User: What surface does this minibinder cover on its target, the lasso peptide biosynthesis B2 protein from an Acidobacteriota bacterium?

Target: MKLTREDVVLIARMMPWRVVLPVAKRVIPLSTLVSVMALPRRFLERRPLREKRVASLAHRVSGLGARSPANCLERSLLAYRFLSEMGAGPRLVLGVRKQGATVEGHAWVEVDGRAMGEPAPQDLGYAPTTSFAASAPR

Starting binder: MEADVYLNDDGNFVVIIIDDDGDEYIFIVTQDGELLEATTDDVDAVFRINDDGNLVVIVFYDQGHRALVVWIEYNPDTDELEYIADEFEF

Computed backbone of the complex, before any changes:
């Protein structure tokens, strides 16, 4: 994978949150955590290809050093943060699906109605339930 | 948290949720997913109809990090009601 200078700077900004998020999600109410993760918009113009790249990098960084697959909420929060900074207006979505006799939950980020950094979870049977939008003023 | 589900005489789902403290929450929901009645307004519950027409009830708790999911399947041809109640942590 070829990393640009912009990618390296972004990864460096993501790394503290990669370390903090597993703890923070256990002690901070979810709605508060989502609100804190949203960054003020830094870019005036949308960059759709860069937004896809940012989501991909967030997912890769979330998995670094993990003994198991990266937690879906943690990687979604990481993507949400840096997509919000880009003015992409990300939406963090929580969904559920039936798996035989059990239920599975999933978290993902949508930009312009499209899942970022992963195949559309609805195509895998997830029903969206709750969402949080980055562009809501408060 | 535990759940029980049955269909009442009006054709609406009665969803009973019992939390870990033993408190009961009762929701009456139409087959189209419309909430008709609830014993409380303070429970963070979501009612959705999935793409297959099944009612999915999600109750968020533990500061939003956990959910009880009740996935309801009703077969009007056989009048059979099945459901799965399971907890998930995000």
């Amino acid at each position: 994978m070829k990393l640009t200078r912009e990618d390296v700077v972004l990864i460096a900004r993501m790394m503290p949150w990669r370390v903090v998020l597993p703890v923070a999600k256990r002690v901070i109410p979810l709605s508060t955590l989502v609100s804190v993760m949203a960054l003020p918009r830094r870019f005036l113009e949308r960059r759709p290809l860069r937004e896809k790249r940012v989501a991909s990098l967030a997912h890769r960084v979330s998995g670094l050093g993990a003994r198991s697959p990266a937690n879906c909420l943690e990687r979604s929060l990481l993507a949400y943060r840096f997509l919000s900074e880009m003015g992409a207006g990300p939406r963090l979505v929580l969904g559920v699906r039936k798996q035989g006799a059990t239920v599975e939950g999933h978290a993902w980020v949508e930009v312009d109605g499209r899942a970022m950094g992963e195949p559309a979870p609805q195509d895998l049977g997830y029903a969206p339930t709750t969402s949080f939008a980055a562009s809501a003023p408060r | 948290m535990e759940a029980d589900v049955y269909l009442n005489d009006d054709g609406n789902f009665v969803v009973i949720i019992i939390d870990d403290d033993g408190d009961e929450y009762i929701f009456i929901v139409t087959q189209d997913g419309e909430l008709l009645e609830a014993t409380t307004d303070d429970v963070d519950a979501v009612f959705r109809i999935n793409d297959d027409g099944n009612l999915v009830v999600i109750v968020f708790y533990d500061q939003g990090h956990r959910a009880l999911v009740v996935w309801i399947e009703y077969n009007p041809d056989t009048d059979e009601l099945e459901y799965i109640a399971d907890e998930f942590e995000f």

Advisor: The binder's strands cover two target strand segments, L94 to K98 and T102 to G105, along with T129 and T130. Its loops reach the target's K25 to L30. All structures and outcomes here are computed predictions, and real binding may differ.

User: The first mutant changes the binder's N to H at position 50 and D to N at position 86. What happens?

Advisor: Predicted binding is essentially unchanged, so the starting design remains the incumbent, the best so far. H50 sits more closely against target A127. N86 keeps the hydrogen bond to the backbone of target V103, which suggests that this bond needs no charge.

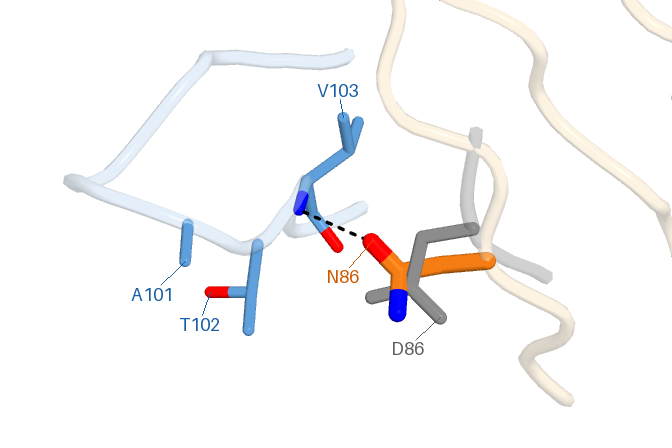
D to N at position 86 beside target A101, T102 and V103, with the old side chain gray, the new one orange and target residues blue. Only one of the repeated predictions is pictured each time, with dashes for its possible hydrogen bonds; the text follows the consensus of the predictions, so the two can differ.

User: What about V to D at position 56, H to D at position 65 and W to E at position 71?

Advisor: This scores below the incumbent. The model cannot place the mutant reliably, so its contacts are unknown. Binder W71 normally lies against target V96, R97 and K98, and H65 against target K25; small acidic groups may replace those rings poorly.

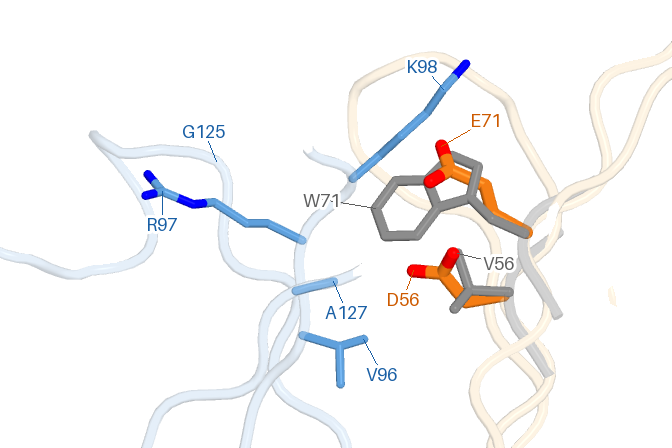
W to E at position 71 and V to D at position 56, overlaid on the earlier pose near target V96, R97 and K98.

User: And F to Y at position 60 with H to W at position 65?

Advisor: Predicted binding is greatly improved, making this the incumbent. On a binder strand, Y60 still touches target L94 and T130, while its hydroxyl allows hydrogen bonds to T129 and T130. In the loop, W65 gives up a hydrogen bond to target K25 but lies against both K25 and R26, whose long side chains suit a broad ring. Either substitution could be responsible.

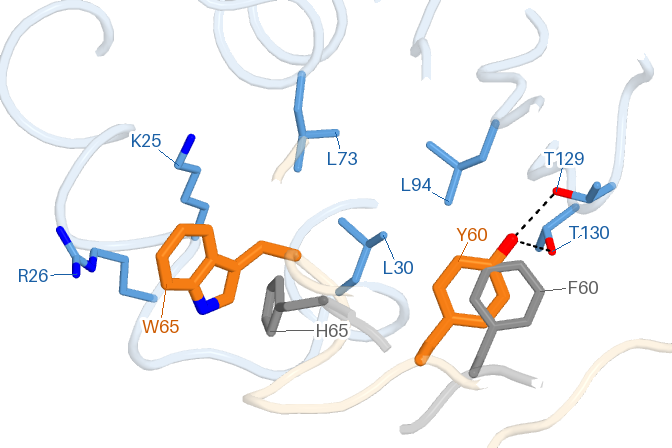
F to Y at position 60 and H to W at position 65, with target K25, R26, L94, T129 and T130.

User: How do I to V at position 58 and F to Q at position 88 fare?

Advisor: Predicted affinity rises, and both are carried forward. The smaller V58 still meets target T129. Binder Q88 loses the ring's contact with target V96 but hydrogen-bonds to the G105 backbone, so a polar group plausibly suits this strand.

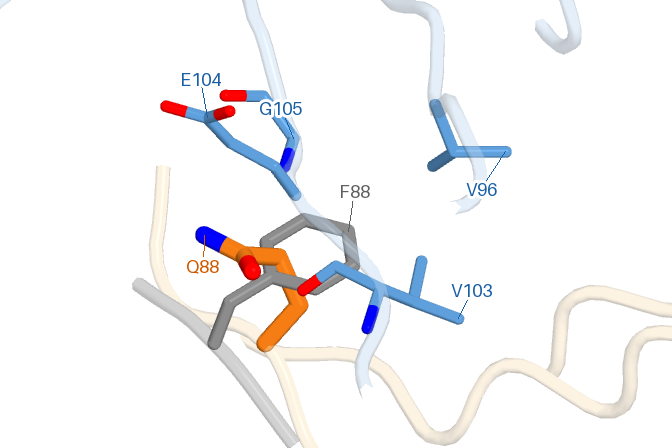
F to Q at position 88, with target V96, E104 and G105.

User: Take V to G at position 46, V to L at position 69 and F to W at position 90.

Advisor: Together they are expected to hurt. G46 has no side chain to rest on target T129, and binder R48 and Y60 lose their hydrogen bonds to that residue. This may outweigh L69 reaching target E104 and W90 adding a backbone hydrogen bond to target N71.

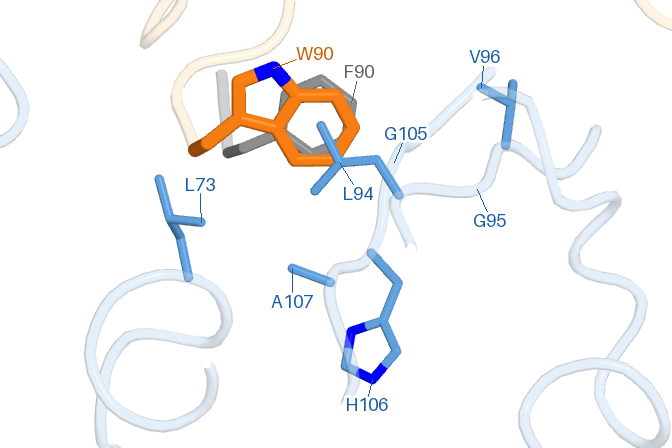
F to W at position 90, with target L73, L94, G105 and H106.

User: What follows from W to E at position 65 and W to E at position 71?

Advisor: Predicted affinity falls sharply, and no dependable placement emerges. The two rings cover target K25, R26 and V96 to K98 in the incumbent. Glutamate looks complementary to these largely basic patches, but charge apparently cannot replace that coverage.

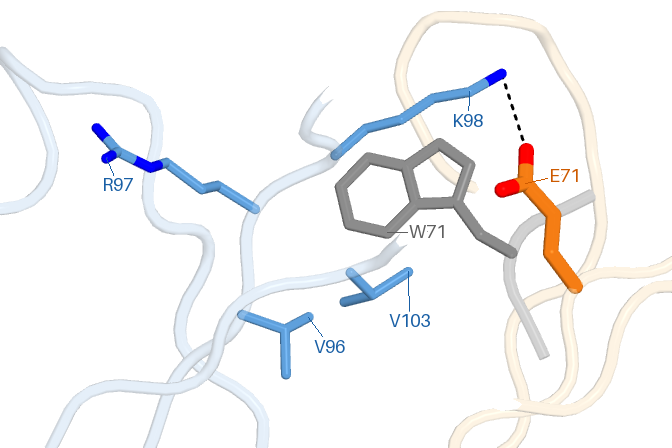
W to E at position 71, with target V96, R97 and K98.

User: Suppose I to P at position 84 and F to Y at position 90.

Advisor: That scores far below the incumbent. Binder I84 rests on target K98, A101 and T102, whereas P84 only grazes that area, and proline may distort its strand. Y90 keeps the old ring's contacts and adds a hydrogen bond to the target G95 backbone, so its contacts show no obvious penalty.

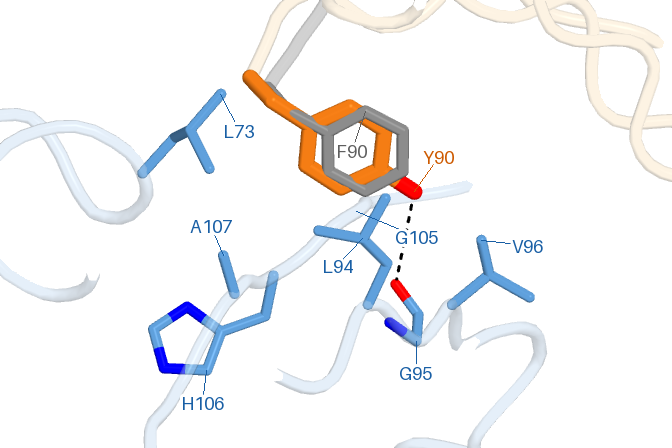
F to Y at position 90, with target L73, L94, G95 and H106.

User: How about Y to D at position 60, Q to V at position 63 and G to H at position 64?

Advisor: Predicted binding is greatly reduced, and the binder shifts. D60 loses the tyrosine's hold on target L94, T129 and T130. V63 just brushes target P29, where Q63 runs along R26 to L30, and H64 makes only glancing contacts. Losing two attachment points probably explains the movement.

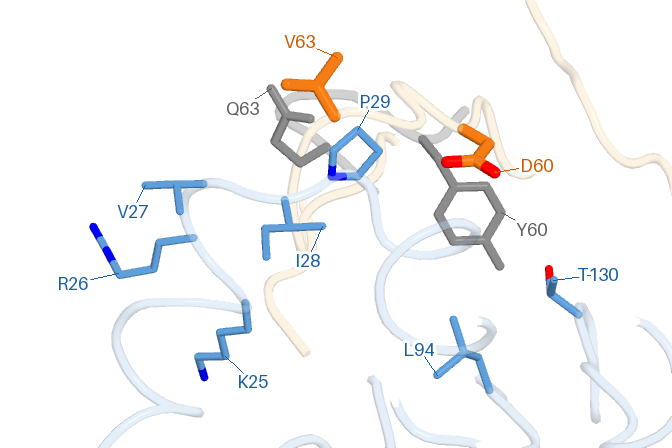
Q to V at position 63 and Y to D at position 60, with target K25 to P29, L94 and T130.

User: And W to D at position 71 with F to Y at position 90?

Advisor: The pair is expected to hurt badly. D71 forms a salt bridge with target K98, but the ring's packing on V96 to K98 disappears, as does binder E73's bridge to K98. Y90 again bonds to target G95. The lost ring is a likely cause, though the tyrosine may contribute.

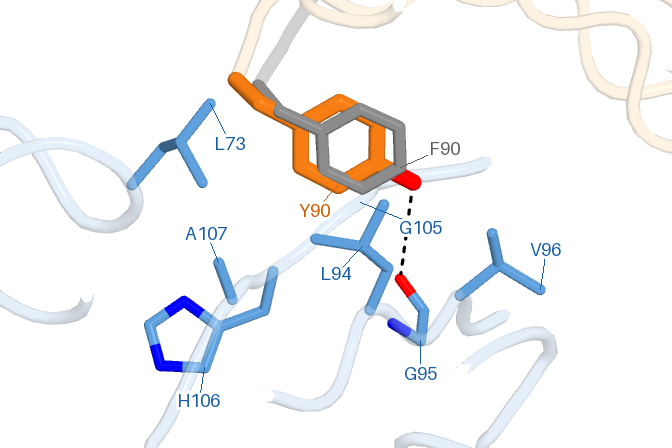
F to Y at position 90, with target L94, G95, G105 and H106.

User: What does D to E at position 86 do with F to W at position 90?

Advisor: Predicted affinity falls. E86 retains the hydrogen bond to target V103, while its packing moves from V103 to T102. W90 adds contact with target A107 and hydrogen bonds to N71 and H106. These contacts do not explain the decline.

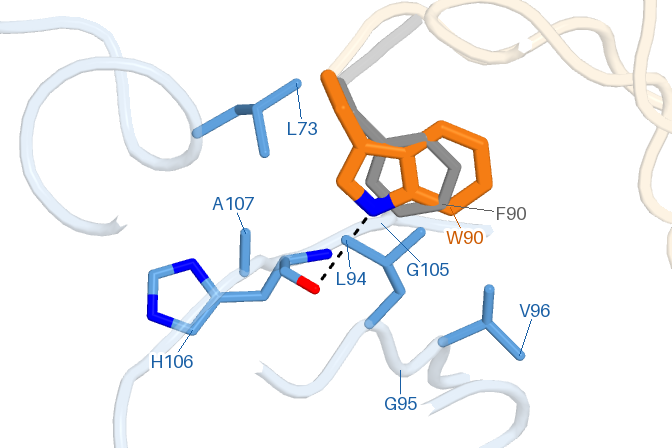
F to W at position 90, with target L73, L94, H106 and A107.

User: Consider V to I at position 69, E to D at position 73 and Q to K at position 88.

Advisor: The mutant scores far below the incumbent. The binder moves, and these positions lose their contacts with target V96 and V103, K98, and E104 and G105, respectively. Even conservative substitutions may upset this fit, but the three cannot be separated.

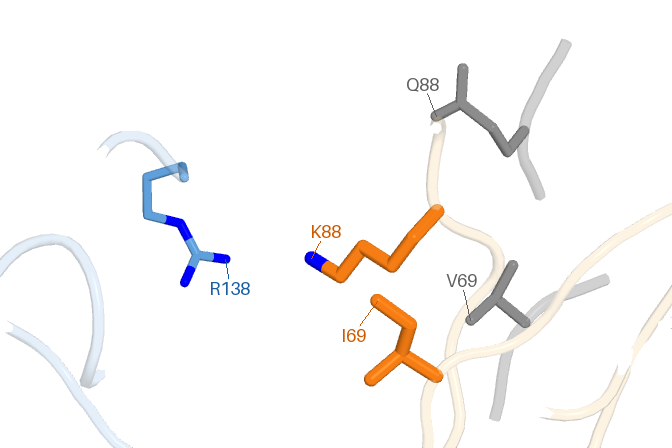
Q to K at position 88 and V to I at position 69, with the old binder overlaid on the new pose and target R138 drawn.

User: What of V to I at position 56, Q to N at position 63 and I to V at position 84?

Advisor: Predicted binding is improved, and this becomes the incumbent. The shorter N63 hydrogen-bonds to the target R26 backbone while keeping I28, P29 and L30 engaged. V84 preserves the contacts with target K98, A101 and T102, and I56 stays peripheral. The new bond may help, but it is not tested alone.

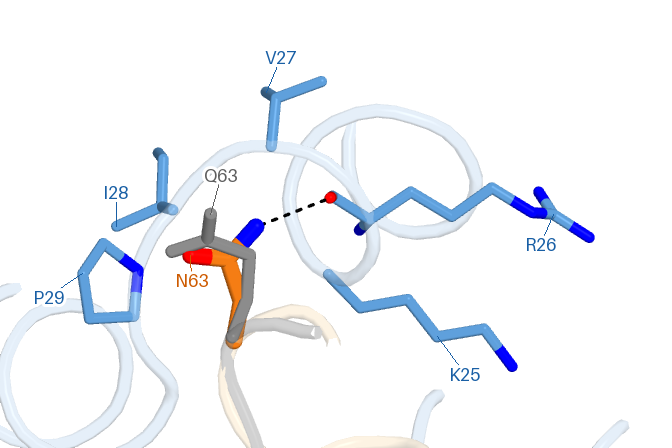
Q to N at position 63, with target K25 to P29.

User: How does W to F at position 65 go with L to Y at position 68?

Advisor: Predicted binding is greatly reduced, with no trustworthy pose to inspect. A smaller ring may cover target K25 and R26 less well. Binder L68 has no stable target contact, so tyrosine there might instead disturb the binder's fold.

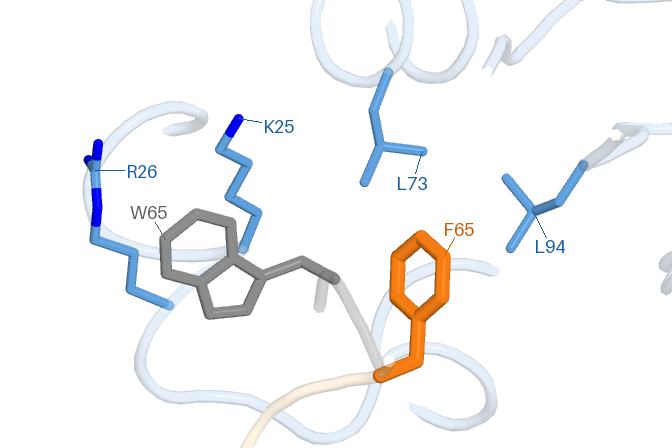
W to F at position 65, overlaid on the earlier pose beside target K25 and R26.

User: And V to I at position 84 with D to E at position 86?

Advisor: Predicted affinity holds about level, so the incumbent stays. I84 keeps target K98 and A101 but lets go of T102, and E86 preserves the bond to target V103. This tolerance hints that W90 causes the decline in the earlier pairing with E86.

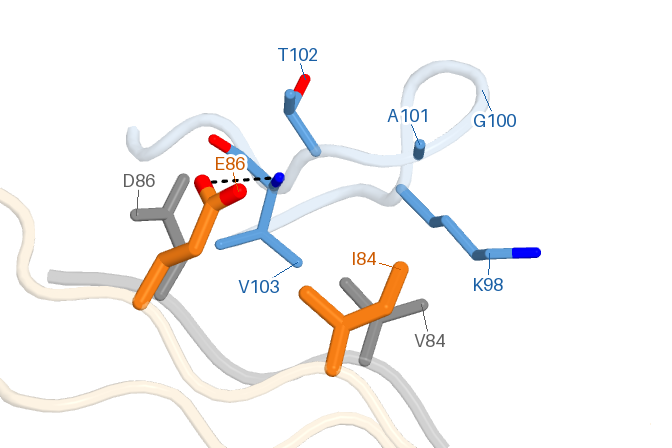
V to I at position 84 and D to E at position 86, with target K98 and G100 to V103.

User: What about Y to F at position 60, E to R at position 73 and D to E at position 86?

Advisor: These are expected to hurt. Lacking the hydroxyl, F60 loses the hydrogen bonds to target T129 and T130. R73 loses the salt bridge with target K98, whose charge it now shares. E86 still bonds to target V103, so the other two are likelier causes.

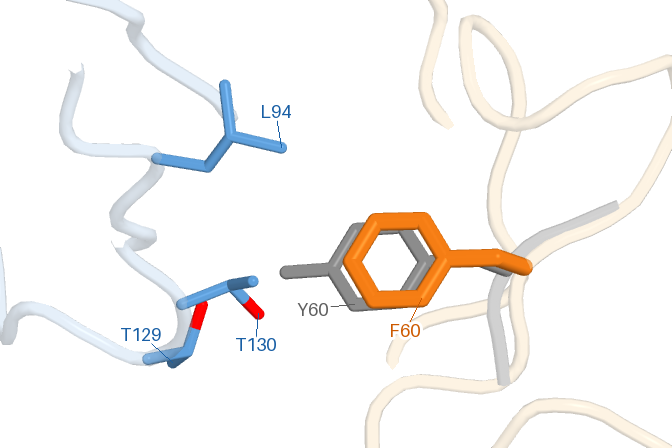
Y to F at position 60, with target L94, T129 and T130.

User: Take E to F at position 73 and F to S at position 90.

Advisor: Predicted affinity falls steeply. F73 touches target K98 but cannot form a salt bridge. S90 gives up the ring's packing on target L73, L94, G105 and H106, probably leaving that partly hydrophobic site unfilled.

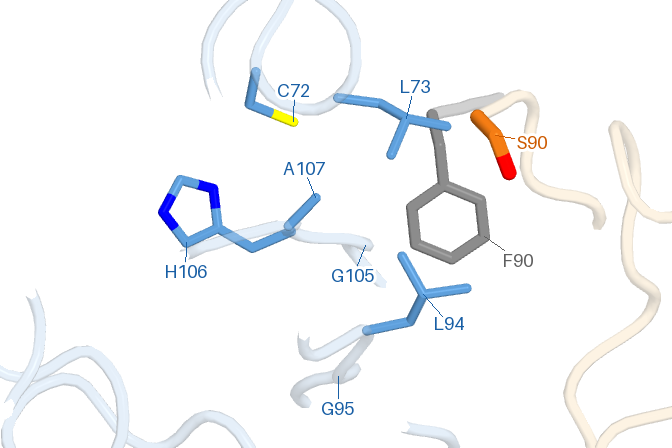
F to S at position 90, with target L73, L94, G105 and H106.

User: And R to N at position 48 with W to F at position 71?

Advisor: This scores below the incumbent. N48 bonds to the backbone of target P128 instead of T129. F71 keeps target V96 to K98 and adds V103, though binder E73 no longer rests against K98. Weaker contact at T129 or the smaller ring could be responsible.

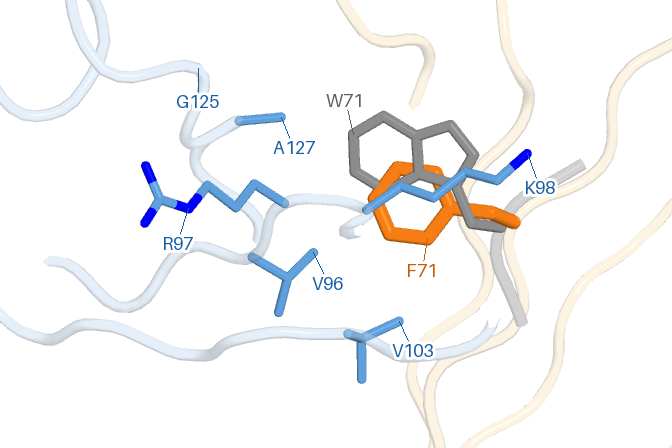
W to F at position 71, with target V96, R97, K98 and V103.

User: Which design comes out best?

Advisor: The incumbent carrying I56, V58, Y60, N63, W65, V84 and Q88 has a confidently modelled interface and far better predicted binding than the start.

Its sequence: MEADVYLNDDGNFVVIIIDDDGDEYIFIVTQDGELLEATTDDVDAVFRINDDGNLIVVVYYDNGWRALVVWIEYNPDTDELEYVADEQEF

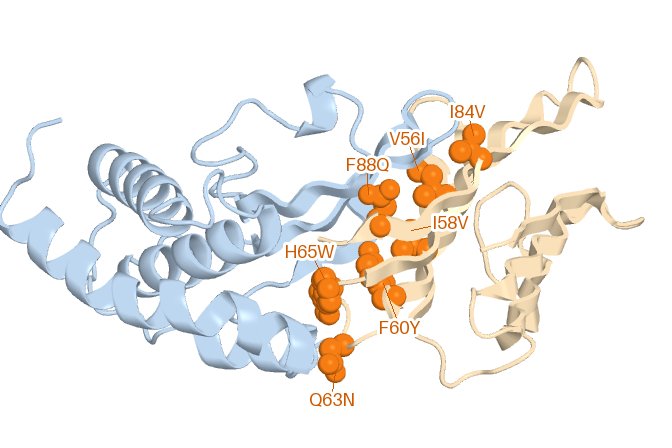
The final complex, with the target pale blue, the binder pale orange and side chains that differ from the start as orange spheres.

User: What does this target want from a binder?

Advisor: The predictions favor aromatic coverage, although every mutant combines substitutions and individual roles are inferred. Binder W65 covers target K25 and R26, W71 covers V96 to K98, and F90 meets L73, L94, G105 and H106. Binder Y60 adds both a ring and a hydroxyl at target T129 and T130, supported by V46, R48 and V58.

They also favor polar groups that reach the target backbone: binder N63 to R26, D86 to V103 (with N or E tolerated) and Q88 to G105. Binder E73 supplies a negative charge for target K98, while V69 and V or I at position 84 provide compact hydrophobic contacts.

The predictions argue against swapping interface rings for acidic or small residues, putting proline at position 84, or removing the charge pairing at position 73. Larger rings at position 90 add contacts, yet appear only in mutants with reduced predicted binding.